A methionine at the end of a helix stands out at this site on the target, an Asp23/Gls24 family envelope stress response protein (possibly a single domain of it). All structures and binding outcomes described here were computed, not measured.

Target sequence: MAEVESRNTHKVYEKDKIGEVQIADDVVAIIAGLAATEVEGVDSMAGNITNELVAKLGMKNLSKGVKVELTEEHVSVDLSLNIKYGYSIPAVSEKVQEKVQNAIENMTGLTVLDVNIRIAGVAMEENK

Starting minibinder, 78 residues: GRKYFEPIFLYPLKGNPNGTLKFEEVLAEKAERPRVRSNEGPVRVTAMMRAGDFLVARLEVPKTDSVYLAIFELREEQ

That methionine, target M107, lay against binder A47, M49, V56, R58 and L69. Nearby, binder M49, A51 and F54 met the target helix carrying L34, and the backbone of binder G52 hydrogen-bonded to target E38. Each variant was made from the current lead, the best binder up to that point, and compared with it. All mutations were in the binder.

L13→Y/A51→I changed a strand 1 leucine that grazed target M107 and a strand 4 alanine that rested on target L34 and E38. The predicted consequence for complex formation was a loss. In a shifted pose, Y13 touched target T108 and hydrogen-bonded to its backbone. I51 kept the alanine's partners, but binder M49 lost target L34 and A35, suggesting that added bulk had pushed the sheet off the helix.

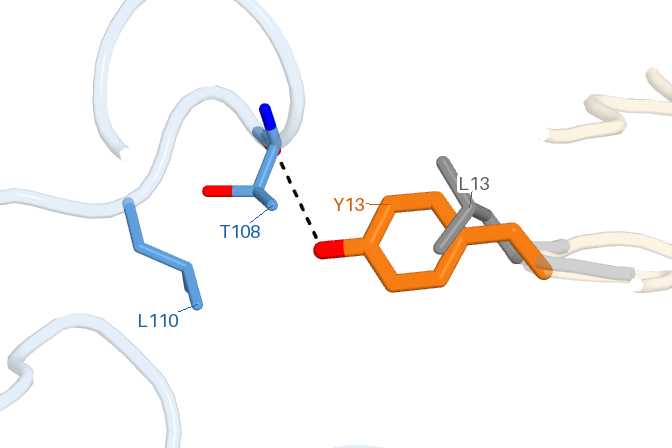
L13→Y near target T108 and L110, with the old side chain in gray (overlaid on the new pose), the new one in orange and target residues in blue. These views use one predicted model apiece and draw its polar contacts as dashes; the description keeps to bonds found in a majority of the models.

K14→M/R58→Q replaced a strand 1 lysine with no lasting target contact and a strand 5 arginine that lay against target M107 and hydrogen-bonded to its backbone. According to the model, the pair likely diminished binding. The binder could not be placed reliably. Glutamine may be too short to make the arginine's bond, though neither mutation was tested alone.

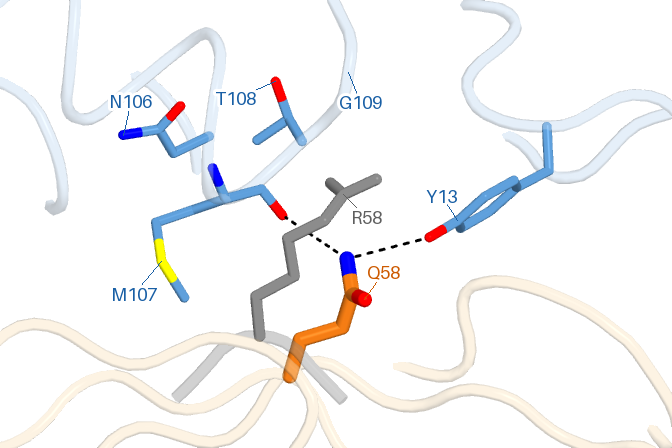
R58→Q with target Y13 and N106 through G109.

A51→I was next assessed alone, at the alanine facing target L34 and E38. The binder was predicted to underperform the current lead by a wide margin. No dependable pose emerged. A branched side chain probably did not fit so near the helix, and the milder loss in the earlier pair hints that Y13 had partly compensated.

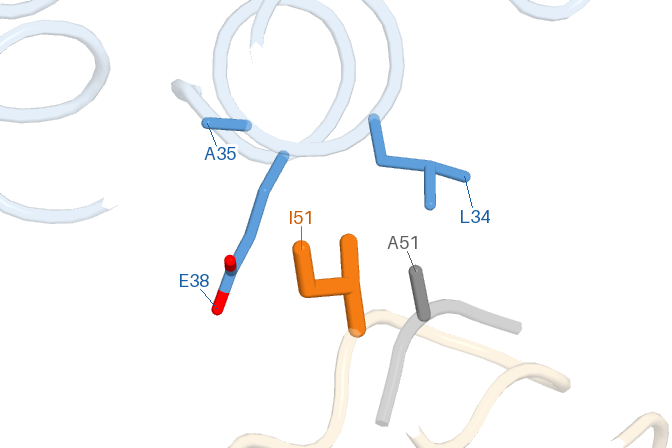
A51→I beside target L34, A35 and E38.

F9→E/L21→F altered a strand 1 phenylalanine touching target L57 and a strand 2 leucine that brushed target E5 and S6. Following these mutations, the modelled complex was more stable, and this variant became the current lead. The binder moved, bringing E9 against target M59 and binder L13 against target T108, while F21 made a backbone-to-backbone hydrogen bond with target Y13. Pairing with that target strand may have helped, but the credit cannot be divided between the mutations.

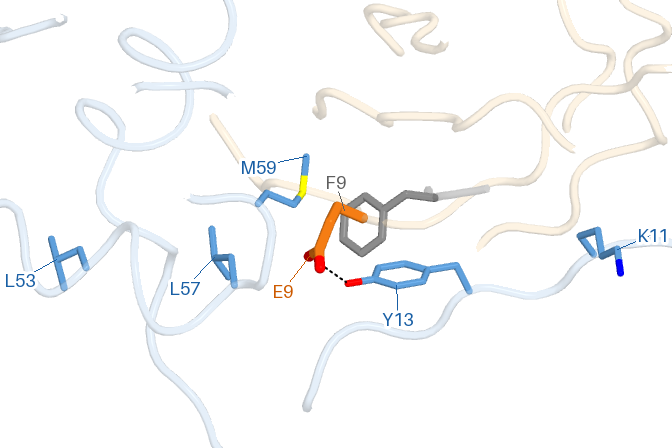
F9→E among target K11, Y13, L53, L57 and M59.

F23→E changed a strand 2 residue whose backbone was hydrogen-bonded to that of target K11. The result was a loss in predicted binding. The pose moved and E23 had no persistent partner. Although glutamate can make the same backbone bond, the aromatic ring may have helped hold the strands together.

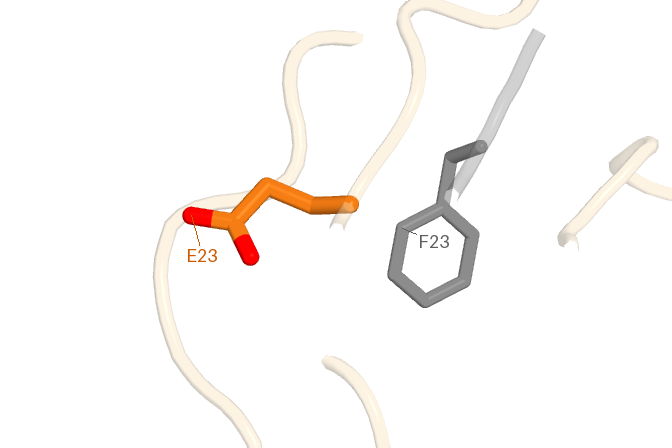
F23→E, with the old binder overlaid on the new pose.

A47→W put a large ring in place of a strand 4 alanine touching target M107. The model indicated that this likely weakened binding severely. W47 reached target N106 and M107, but the binder shifted. Its L10 picked up target H10, its P12 and F21 picked up target V12, and its L13 left target T108. The added contacts apparently could not offset crowding around the methionine.

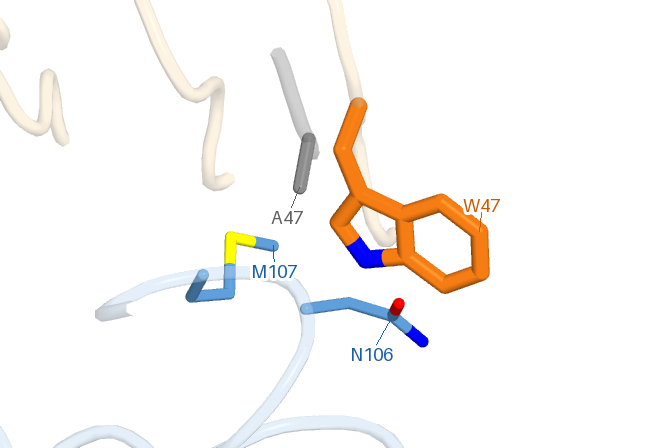
A47→W next to target N106 and M107.

G19→V was assessed at a loop glycine that only skimmed target K15. This binder was predicted to outperform the current lead and replaced it. V19 made no regular contact with the target, the pose shifted, and binder L69 lost target I31. The contacts do not explain the gain, though valine may have restricted a flexible loop.

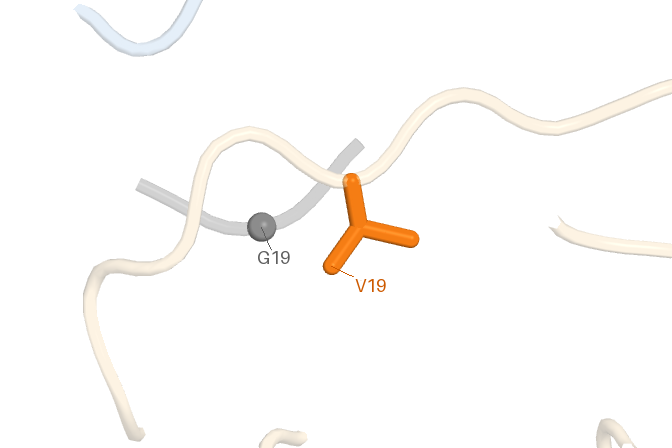
G19→V, with no target residue near enough to draw.

A51→H returned to the alanine against target L34 and E38. With it, the computed complex was much less stable. H51 kept both partners and added a hydrogen bond to target T37, and in the altered pose binder Y11 reached target L53. However, binder G52 lost its bond to target E38, and binder F54 and I71 lost target L34 and I30, respectively. Like isoleucine, histidine seemed too large to let its neighbors settle.

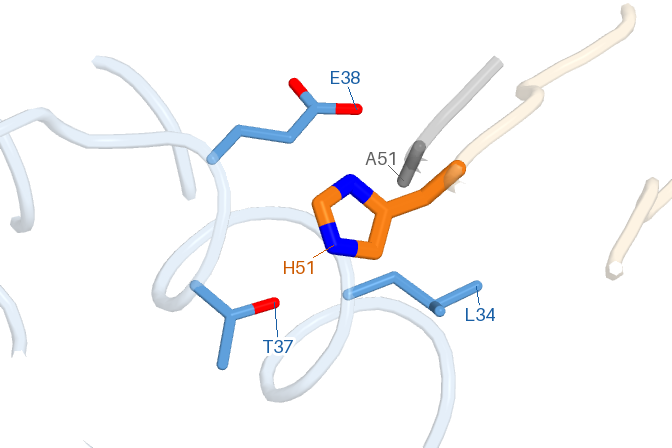
A51→H beside target L34, T37 and E38.

L69→V shortened a strand 6 leucine that touched target V27 and M107. The predicted effect on complex formation was a gain, and the mutation was carried forward. V69 retained only target V27 as the pose adjusted. A smaller hydrophobic residue may have let the sheet sit more comfortably around the methionine.

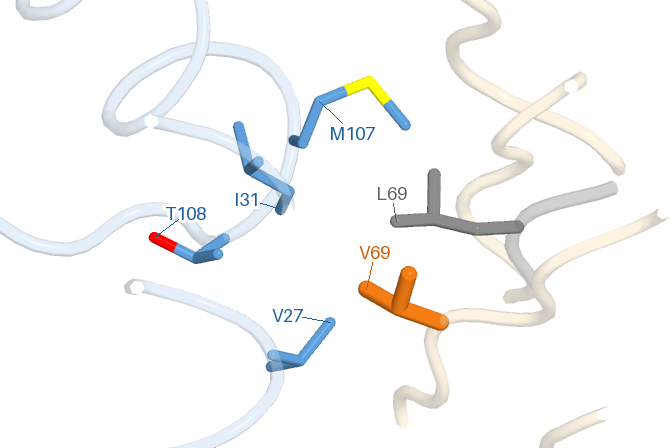
L69→V among target V27, I31, M107 and T108.

E6→I/E9→H replaced strand 1 glutamates lying against target Y13 and M59, respectively. By the model's account, the pair likely reduced binding. I6 still met target Y13, whereas H9 left target M59 and only grazed target G19. That lost contact, or the removal of negative charge, could have been responsible.

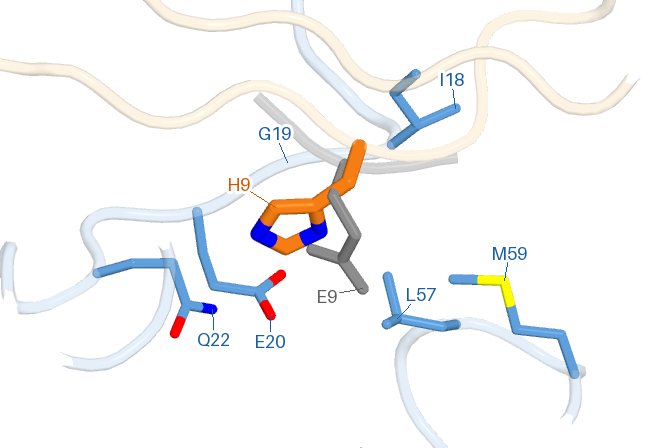
E9→H near target I18, G19, E20, Q22, L57 and M59.

E6→F was assessed alone, at the glutamate touching target Y13. The binder was predicted to perform like the current lead, which was retained. The pose shifted and F6 found no consistent partner, so the glutamate's contact appeared dispensable.

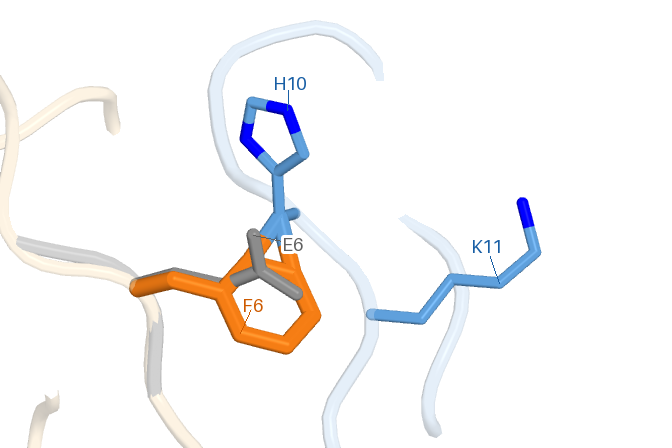
E6→F near target H10 and K11, with the old binder overlaid on the new pose.

I71→K introduced a charge where a strand 6 isoleucine met target I30. Afterward, the modelled complex was far less stable. K71 made no sustained contact. Binder T20 gained target D16, but binder E9 and F54 lost target M59 and L62, and the bond from binder G52 to target E38 disappeared. Lysine was probably too costly to bury against this hydrophobic surface.

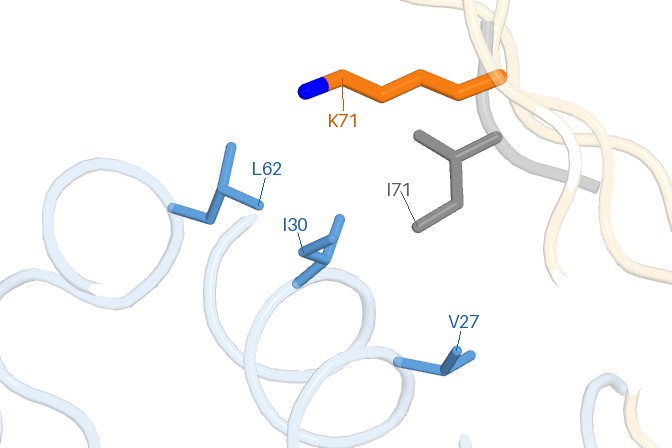
I71→K with target V27, I30 and L62.

P7→I/Y11→H changed a strand 1 proline against target Y13 and a tyrosine covering target I23, V27 and I30. The pair made no clear difference to predicted binding and was not kept. In the new pose, I7 lost steady contact, H11 held only target V27, and binder E9 left target M59. The contacts do not explain why these losses were tolerated.

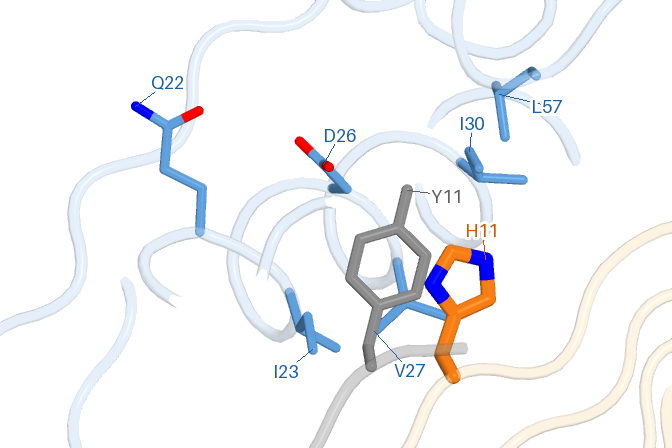
Y11→H among target Q22, I23, D26, V27, I30 and L57.

Y4→F removed the hydroxyl from a strand 1 tyrosine in glancing contact with target Y13. The model suggested that this likely had no effect on binding, and the current lead stayed. F4 only brushed target K11 and Y13, consistent with a peripheral position where the hydroxyl contributed little.

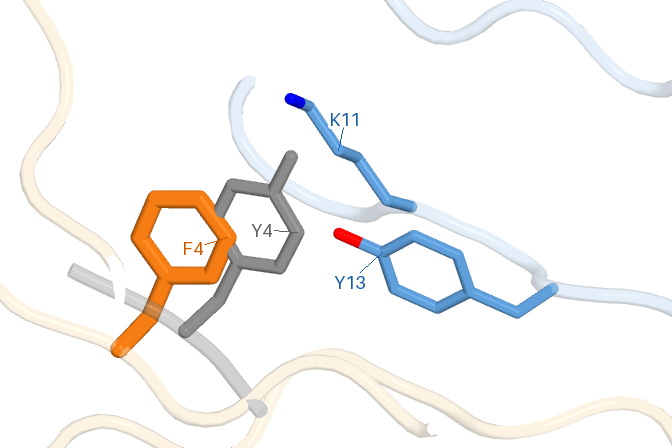
Y4→F near target K11 and Y13.

M49→D/Q78→D was assessed next. The strand 4 methionine had nestled among target L34, A35, A103 and M107, while the terminal glutamine had no regular partner. The binder was predicted to fall far short of the current lead. D49 gave up the hydrophobic contacts and sat near the like charge of target E38, which lost its bond to binder G52 as the pose moved. D78 remained unengaged, making position 49 the likelier cause, although it was not isolated.

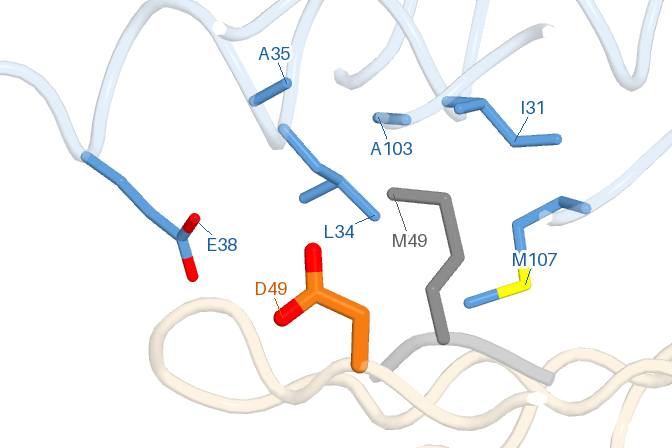
M49→D among target I31, L34, A35, E38, A103 and M107.

L13→F enlarged the leucine that by then touched target A24 and T108. Following this mutation, the computed complex was less stable. F13 kept both partners and added target V27, so the contacts offer no clear explanation. The rigid ring may simply have fitted less well in this pose.

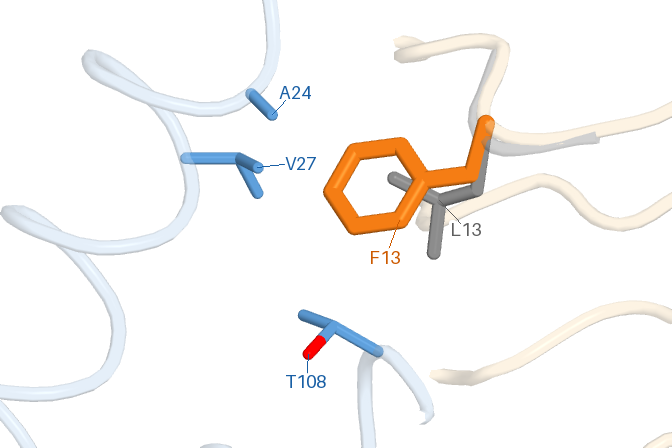
L13→F beside target A24, V27 and T108, with the old binder overlaid on the new pose.

E25→A/R58→K changed a loop glutamate that lay against target K11, pairing with it backbone to backbone, and the arginine bonded to the backbones of target M107 and T108. The predicted consequence was a loss of binding. The pose shifted, A25 disengaged, and K58 touched target M107 without the hydrogen bonds. Positive charge alone apparently could not replace arginine's broad set of hydrogen-bond donors, though A25 may have contributed.

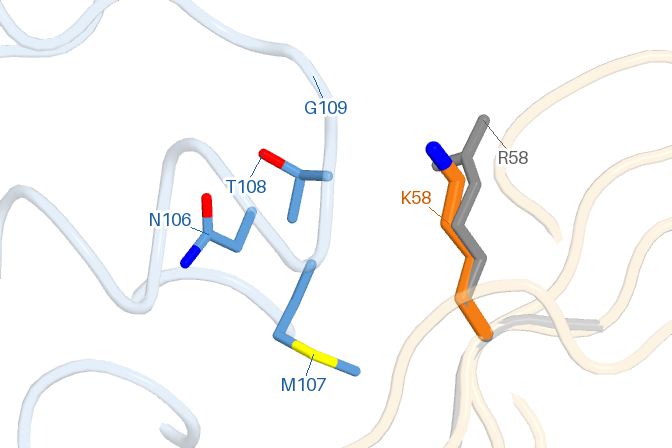
R58→K beside target N106 through G109, with the old binder overlaid on the new pose.

M48→V/R58→Y replaced a strand 4 methionine that scarcely reached target M107, along with the same backbone-bonding arginine. According to the model, the pair likely diminished binding greatly. There was no reliable pose from which to read contacts. The result fitted a need for arginine at position 58, but every replacement there came with a second mutation.

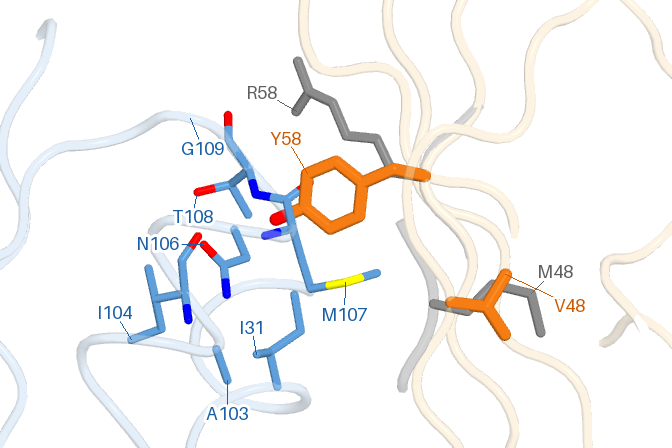
M48→V/R58→Y with target I31, A103, I104 and N106 through G109.

E25→R was assessed alone, reversing the charge of the loop residue paired with target K11. The binder was predicted to match the current lead, and the mutation was not adopted. R25 had no lasting contact in the shifted pose. That pairing therefore seemed expendable, which points toward R58→K as the cause of the loss in the earlier pair.

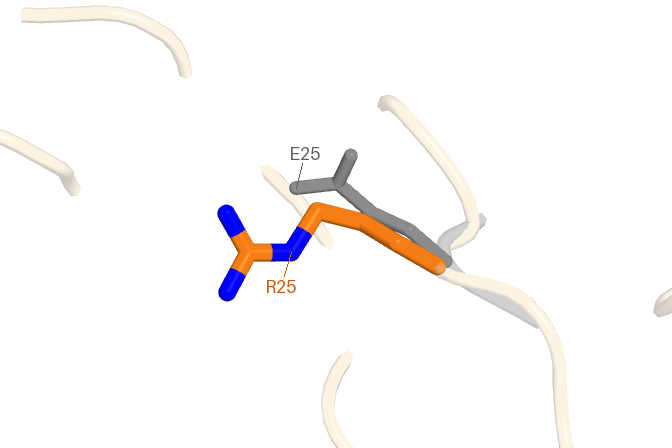
E25→R, with the old binder overlaid on the new pose.

The best design overall carried F9→E/G19→V/L21→F/L69→V. It ranked far above the start in predicted binding, and its interface was modelled with confidence.

Final sequence: GRKYFEPIELYPLKGNPNVTFKFEEVLAEKAERPRVRSNEGPVRVTAMMRAGDFLVARLEVPKTDSVYVAIFELREEQ

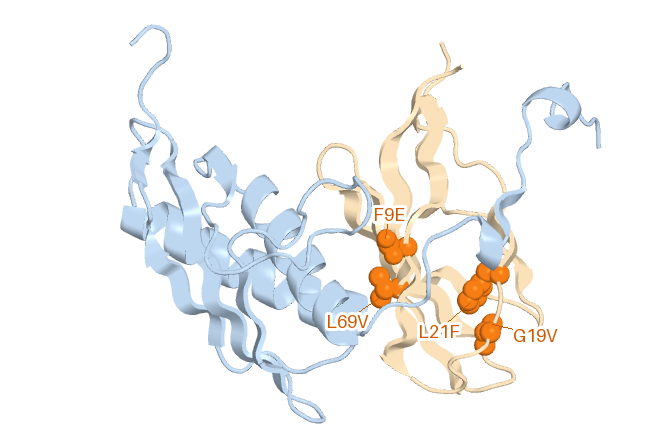
The whole final complex, with the target in pale blue, the binder in pale orange and the side chains of F9→E/G19→V/L21→F/L69→V as orange spheres.

The predictions favored a close-fitting hydrophobic sheet over target M107 and the helix carrying target V27, I30 and L34. On the binder, that meant alanines at 47 and 51, a long nonpolar methionine at 49, isoleucine at 71, valine rather than leucine at 69, and leucine rather than phenylalanine at 13. Binder F54 and V56 completed this face but were never varied. At its edges, the favored design hydrogen-bonded binder R58 to the backbones of target M107 and T108, and the backbone of binder G52 to target E38.

The predictions also favored strand pairing, with binder F21 and F23 bonded to the backbones of target K15 and Y13, and valine in the preceding loop at 19. Binder E9, which arrived together with F21, lay against target M59. Binder positions 4, 6, 7, 11 and 25 each tolerated at least one replacement. The changes to avoid, by these predictions, were bulk at 47 or 51, charge at 23, 49 or 71, and probably any loss of the arginine at 58.